# Reading the interface of a minibinder against a YdhG-like protein

The target is a YdhG-like domain-containing protein. Its binding site is a surface of strands and adjoining loops, with several aromatic and basic side chains.

Target sequence: MPKSLSKGIIDNVSGPKSVDAYLAGVPEDARATLIKLRKIIQATAPNATEGISYHIPTFKYKGPLVAFAAFPAHCSFYVMSPAVMEAHRDELRSYDTAKGTIRFPVNKPLPASLVKKLVKARIEENEKA

The starting design is a 63-residue minibinder that meets this site with two helices: SELERLKKTARKYRPIAIRIVVNLEQGPFPEGAVEEAHNTWGNLLLMLFPMPHRIEQMEAAAQ

Here is the predicted structure of the unmutated complex.
Amino acid sequence: MPKSLSKGIIDNVSGPKSVDAYLAGVPEDARATLIKLRKIIQATAPNATEGISYHIPTFKYKGPLVAFAAFPAHCSFYVMSPAVMEAHRDELRSYDTAKGTIRFPVNKPLPASLVKKLVKARIEENEKA
Amino acid sequence: SELERLKKTARKYRPIAIRIVVNLEQGPFPEGAVEEAHNTWGNLLLMLFPMPHRIEQMEAAAQ
Repeated sequence: MPKSLSKGIIDNVSGPKSVDAYLAGVPEDARATLIKLRKIIQATAPNATEGISYHIPTFKYKGPLVAFAAFPAHCSFYVMSPAVMEAHRDELRSYDTAKGTIRFPVNKPLPASLVKKLVKARIEENEKA
Repeated sequence: SELERLKKTARKYRPIAIRIVVNLEQGPFPEGAVEEAHNTWGNLLLMLFPMPHRIEQMEAAAQ
């Protein structure tokens, strides 16, 4: 296929159209881990809508809530709030973190209790905004 | 206007952010470069993820 033809296909190839499609396209071990994460988010935020933004699964509730992604060497959970990350600093101390991101090994899902706390904190943050 | 600046910023950086995350998904990168790319992506997410909601709120307030 010529490169110019692939530009018209890039919107479909570069971006899954649903979280189900995203998960179908990741390696099986990452898929299993991210399905567990997705279910915890859904249970904690039943009023959030899920979709794809910036090529990754995202959740929205009164604004952006959380997101996640699979990469070759790890998965990421995007809390998207440095303030929420700082408020949970003690619990996050043992994890590989950046400003609003928690990185975790593909085969080691984040504990449900930690995910619930962070999602609840984001819900409260968005409700106060 | 603030609204027009926000729209311009979102239009500018959305394709950049998508290109970075697609490259990260394809991996691997040379050591060191992949860490910088993940950090850049994370910073772009913090900036970009709220923008559609902020734009929507500002447009609603203008009515």

Every structure and binding effect here is computed, not measured, and could be mistaken. Each mutant edits the best binder so far, the incumbent, and is compared with it.

1. Briefly, what do H38L and W41Y do to predicted binding? They impair it severely. In the starting design, the binder's His38 rests against target Phe71 and His74, while its Trp41 lies against target Tyr54, Ile56 and Tyr78, hydrogen bonding to the last. The mutant cannot be placed reliably on the target, and the two edits cannot be judged separately.

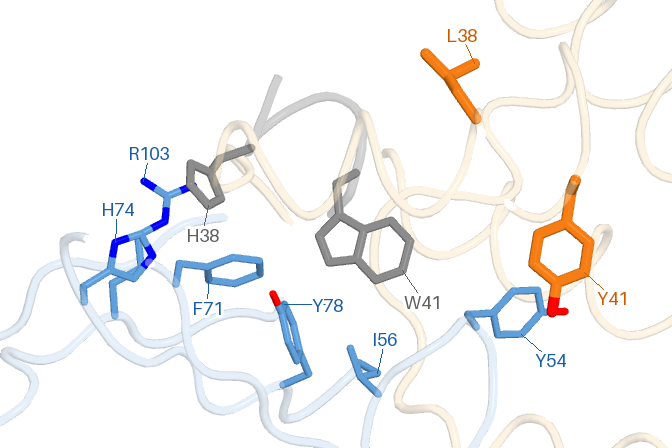
H38L and W41Y, laid onto the earlier pose near target Tyr54, Phe71, His74 and Tyr78, with old side chains gray, new ones orange and target residues blue. In every panel, a dashed line is a polar contact in that particular model; the text goes by what most predictions agree on, which may be fewer bonds.

2. What is the predicted binding consequence of P52E? Improvement, and a large one. Pro52, in the binder's second helix, only grazes target Tyr54, whereas Glu52 hydrogen bonds to it. The binder's Ala17 also reaches that tyrosine, although its Leu48 loses a backbone hydrogen bond there. The new bond probably helps, and removing proline may also relieve the helix. This mutant becomes the incumbent.

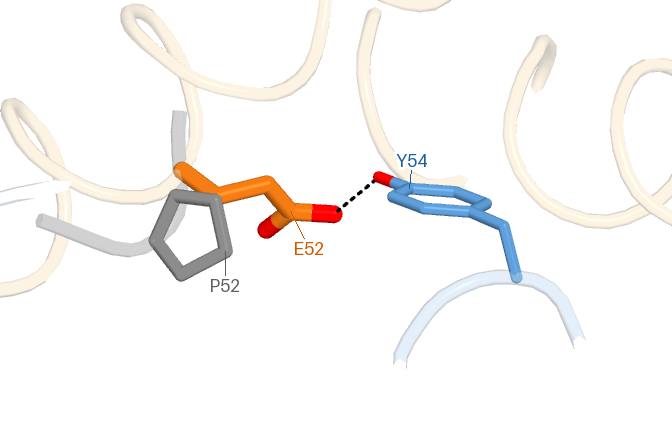
P52E beside target Tyr54.

3. Can you tell me what L24D does to modelled affinity? It lowers it sharply. Leu24, in the binder's first helix, leans on target Phe71, and with aspartate there no dependable pose emerges. A short, charged side chain is presumably a poor partner for a nonpolar ring.

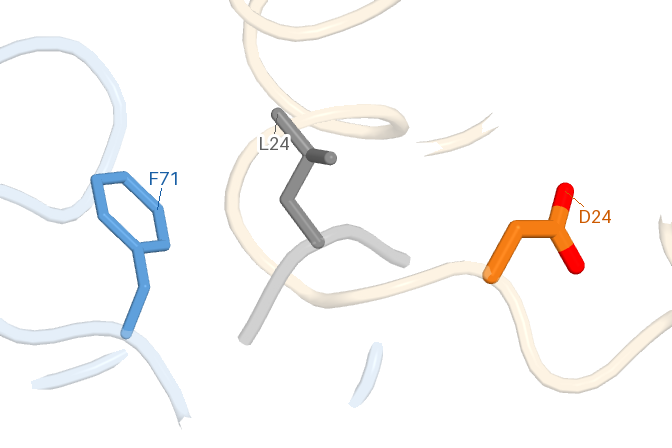
L24D, laid onto the earlier pose beside target Phe71.

4. What about A33E and predicted binding? Essentially no effect. The binder's Ala33 has no lasting contact, and Glu33 gains a hydrogen bond to target Ser4. Such a peripheral bond may be worth little more than the bonds to water it replaces. The incumbent stays.

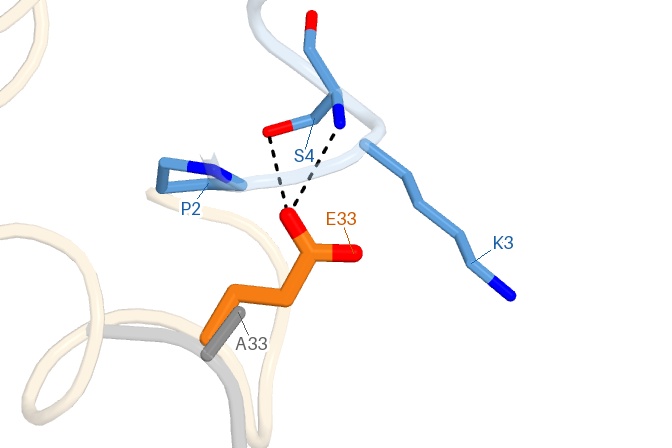
A33E near target Pro2, Lys3 and Ser4.

5. Which word describes the computed effect of R14T with N43G on binding? None, or close to it. The binder's Thr14 still touches target Tyr54, as arginine does, and Gly43 gives up only a glancing contact with target Lys99. Binder Glu25 gains a hydrogen bond to target His55, perhaps offsetting packing lost at binder Ala17 and Ile18. Neither edit is kept.

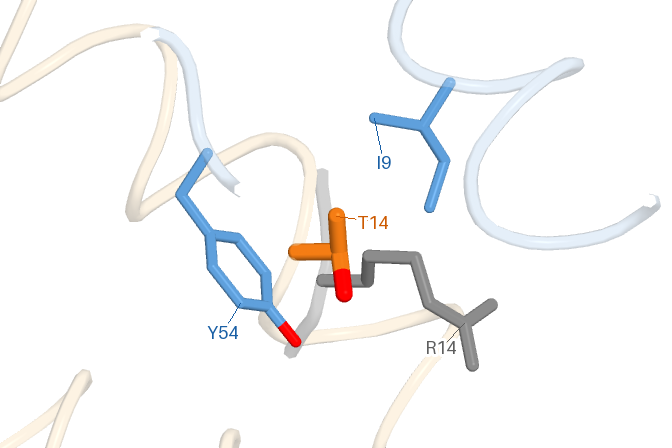
R14T near target Ile9 and Tyr54.

6. What do L24V and F49I do to expected affinity? They lower it greatly. The binder's Phe49, in the second helix, spans target Ser53, Tyr54, Thr58, Pro64 and Met80, and isoleucine misses Ser53 and Thr58. Binder Val24 still meets target Phe71, but binder Val22 and Leu46 lose target His55 and Pro82, respectively. The smaller side chains seem to loosen the fit, though their shares are unclear.

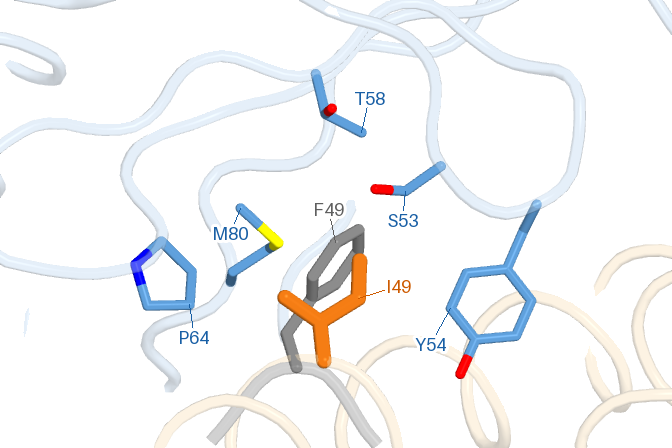
F49I among target Ser53, Tyr54, Thr58, Pro64 and Met80.

7. In short, how does F49L affect predicted binding? Hardly at all. Leucine keeps target Tyr54, Pro64 and Met80 and loses Ser53 and Thr58. New packing may compensate, as binder Pro50 meets target Pro64 and binder Glu52 settles against target Tyr54. An aromatic ring appears dispensable here, but the incumbent retains Phe49.

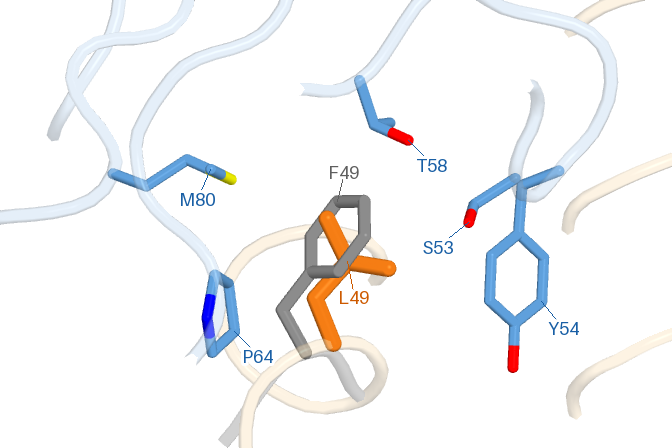
F49L among target Ser53, Tyr54, Thr58, Pro64 and Met80.

8. What is your a verdict on modelled binding after L48I and F49I? Decline. The binder's Ile48 touches target Tyr54 as leucine does, while Ile49 again falls short of target Ser53 and Thr58. Contacts along the first helix rearrange, and binder Glu35 loses its salt bridge to target Arg103. Isoleucine branches close to the backbone, which may fit awkwardly at either position.

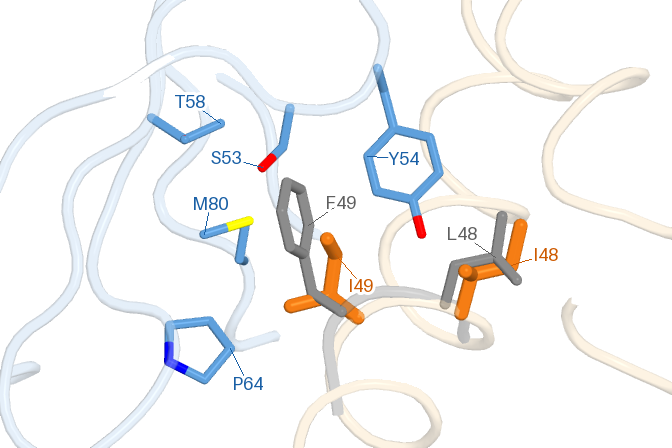
L48I and F49I near target Ser53, Tyr54, Thr58, Pro64 and Met80.

9. Can you say what N39W and L48Y do to predicted affinity? They lower it steeply. The binder's Asn39 hydrogen bonds to target Arg103, whereas tryptophan finds no stable partner. Binder Tyr48 stays against target Tyr54, and contacts gained by binder Glu25 and Glu52 do not rescue the mutant. The lost bond, the added bulk or both could be responsible.

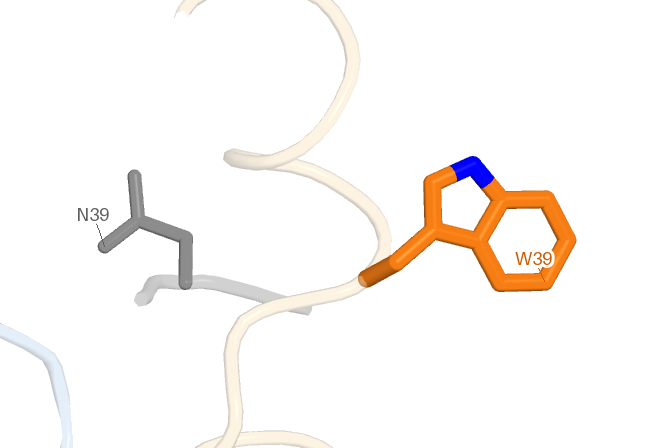
N39W, with the old binder laid onto the new pose.

10. Briefly, what do Q26Y and L46E mean for computed binding? They impair it. Binder position 26 makes no consistent contact before or after. The binder's Leu46 nestles against target Met80, Pro82 and Lys99; glutamate keeps Lys99 and bonds to the backbone of target Gly100, but leaves the nonpolar pair. That loss is the likelier cause, though the edits are not separated.

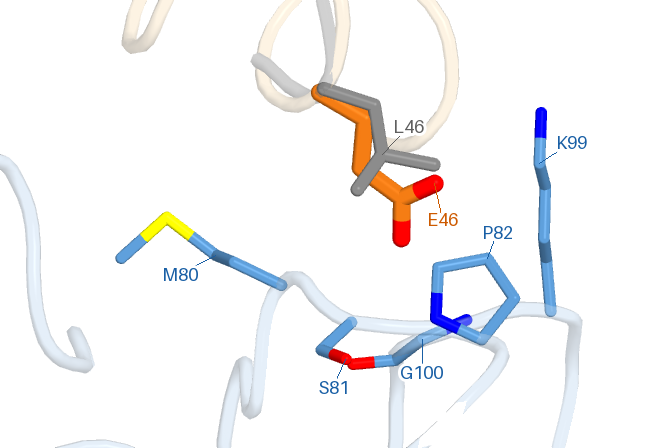
L46E near target Met80, Pro82, Lys99 and Gly100.

11. What is predicted for binding with V22E and N43D? Decline. The binder's Glu22 touches target His55 as valine does, and its Asp43 turns a faint contact with target Lys99 into a salt bridge. The contacts do not explain this result, although drawing charged groups away from water can be costly.

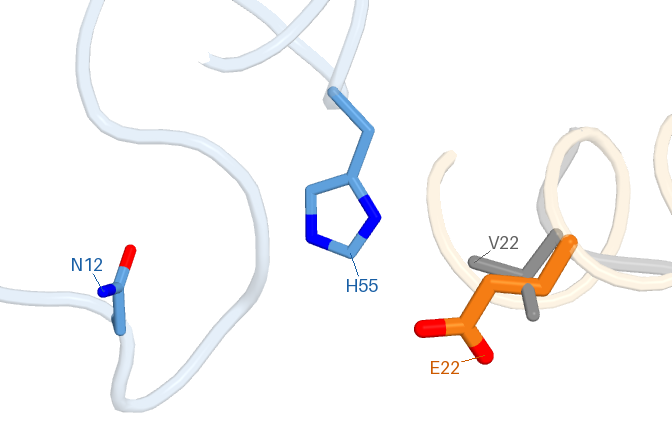
V22E near target Asn12 and His55.

12. What does L46W do to modelled affinity? It lowers it. Tryptophan keeps leucine's partners, adds target Ser81 and Gly100, and hydrogen bonds to the backbone of target Lys99. Elsewhere, however, binder Asn39 loses its bond to target Arg103, and binder Ala17 leaves target Tyr54. The large ring may gain local contact at the expense of the wider fit.

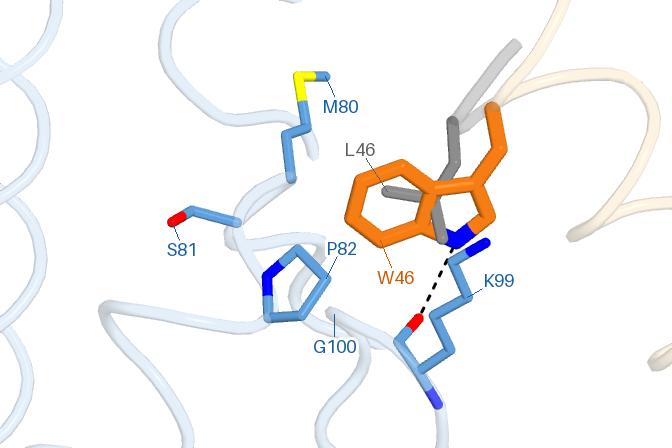
L46W near target Met80, Ser81, Pro82, Lys99 and Gly100.

13. And F49I alone, how does it affect predicted binding? It impairs it. Isoleucine keeps target Tyr54, Pro64 and Met80 and loses Ser53 and Thr58, just as the tolerated leucine does. Shape or helix preference therefore seems a better explanation than the missing contacts. Looking back, F49I could account for the decline in mutant 8, while the deeper fall in mutant 6 suggests an added cost from L24V.

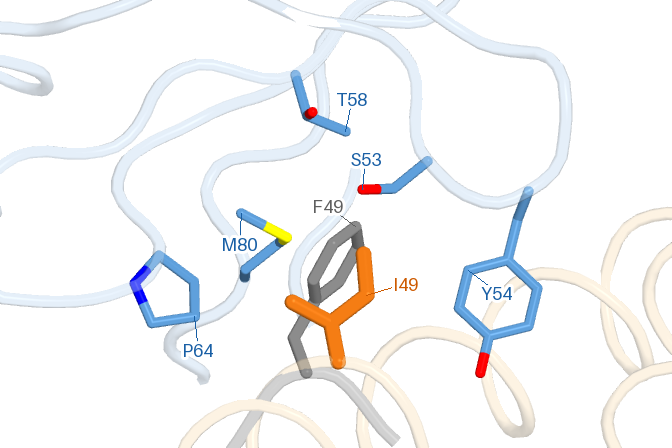
F49I beside target Ser53, Tyr54, Thr58, Pro64 and Met80.

14. Which word sums up the expected binding consequence of W41L with G42D? Improvement. The binder's Trp41 lies against target Ile56 and Tyr78, whereas leucine only brushes target Phe71 and Tyr78. Binder Gly42 has no regular partner, but aspartate tucks against target Ala98 and Lys99, hydrogen bonding to the backbone of target Lys99, Gly100 and Thr101 and to the Thr101 side chain. Binder Val21 also moves from target Phe71 to Ile56. Backbone amides in a loop can cradle a carboxylate, which plausibly helps here, but neither edit is tested alone. Both pass into the new incumbent.

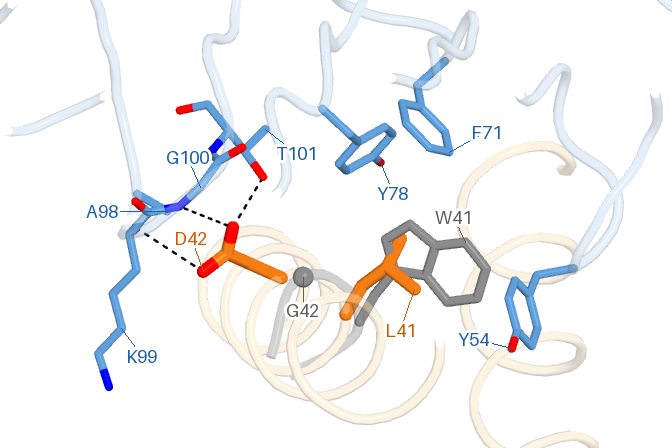
W41L and G42D near target Phe71, Tyr78, Ala98, Lys99, Gly100 and Thr101.

15. Can you tell me what L48G does to computed affinity? It lowers it. The binder's Leu48 presses against target Tyr54, while glycine offers a backbone hydrogen bond instead, and binder Ala17 regains contact with the ring. Those gains apparently cannot replace the side chain, and glycine may also loosen the helix.

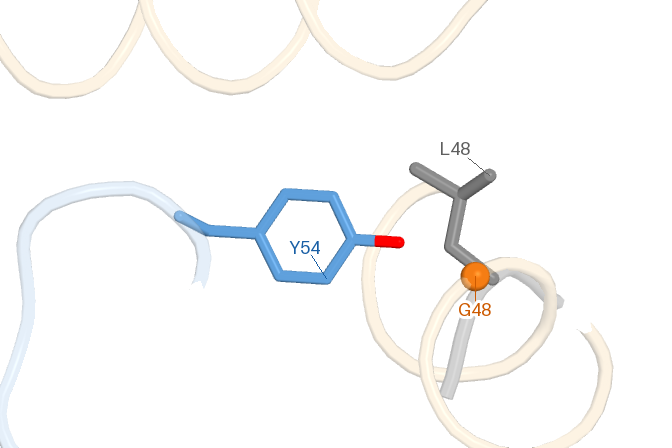
L48G beside target Tyr54.

16. In brief, what do H38Q and H53Y do to predicted binding? Nothing appreciable. The binder's Gln38 keeps target Phe71 and His74 and adds a hydrogen bond to the latter. Its Tyr53 keeps target Gly63 and Pro64 and adds Lys62. Meanwhile binder Asp42 gains a salt bridge to target Arg103 but loses its bonds to the backbone of target Lys99 and Gly100. The changes may cancel, and the incumbent stays.

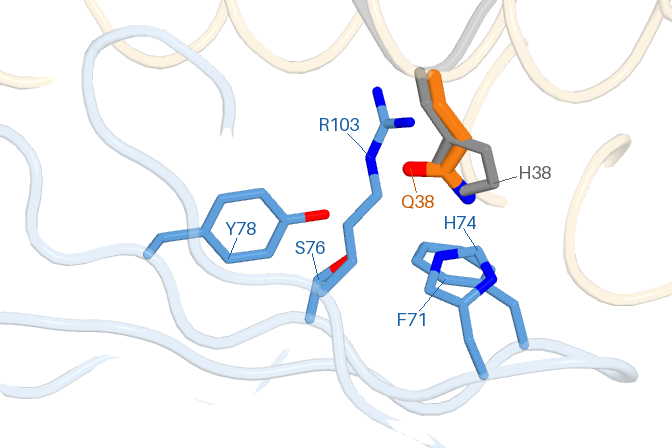
H38Q near target Phe71, His74, Tyr78 and Arg103.

17. What is the modelled binding consequence of R14M? Decline, and a large one. Methionine touches target Tyr54 as arginine does, but the binder shifts position. Its Pro15 meets target Tyr54 and His55, its Ile18 loses both, and its Val21 leaves target Ile56. Since threonine is tolerated in mutant 5, polarity here may matter more than charge, although that mutant has a second edit and an earlier background.

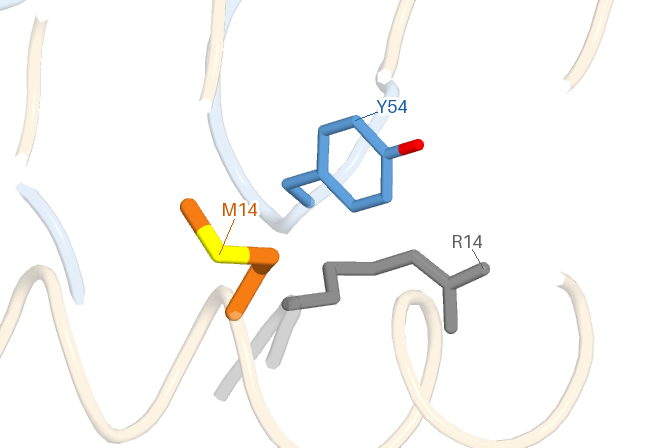
R14M beside target Tyr54, with the old binder laid onto the new pose.

18. What does L48M do to predicted affinity? It leaves it about unchanged. Methionine takes over leucine's contact with target Tyr54, while binder Ala17 gains that ring and binder Val21 loses target Ile56. A nonpolar side chain of similar size seems sufficient. The incumbent keeps Leu48.

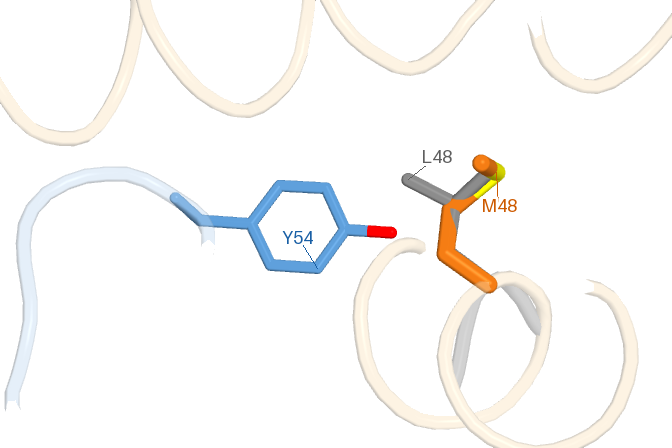
L48M beside target Tyr54.

The best design overall is mutant 14, which carries W41L, G42D and P52E. Its interface is modelled with confidence, and it is predicted to bind far better than the starting design.

Final sequence: SELERLKKTARKYRPIAIRIVVNLEQGPFPEGAVEEAHNTLDNLLLMLFPMEHRIEQMEAAAQ

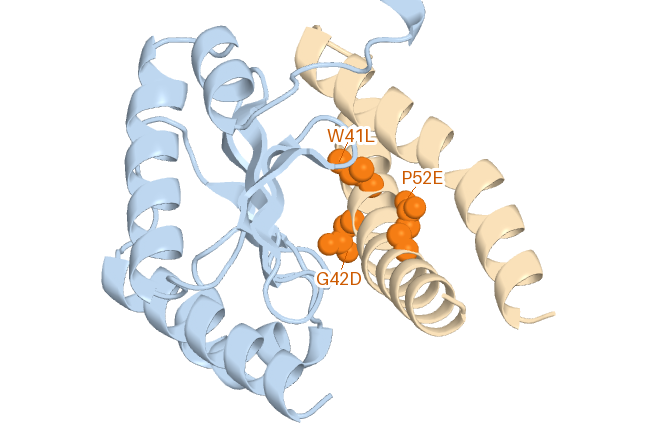
The whole final complex, with the target pale blue, the binder pale orange and the side chains from W41L, G42D and P52E as orange spheres.

So what does this target want from a binder? The predictions favor surrounding target Tyr54, with packing from binder Arg14, Ile18, Leu45, Leu48 and Phe49 and a hydrogen bond from binder Glu52. They favor aspartate at binder position 42, paired with leucine at 41, to engage the target backbone from Lys99 to Thr101. They also favor keeping binder Leu24 against target Phe71, binder Leu46 against target Met80 and Pro82, and, less certainly, binder Asn39 bonded to target Arg103. Within the binder, position 49 accepts phenylalanine or leucine and position 48 leucine or methionine, while paired edits suggest that 38 accepts histidine or glutamine and 14 arginine or threonine.

The predictions disfavor aspartate at binder position 24, methionine at 14, glycine at 48, isoleucine at 49, and tryptophan or probably glutamate at 46. They do not reward an extra hydrogen bond or salt bridge automatically, so weigh each new contact against what changes across the rest of the interface.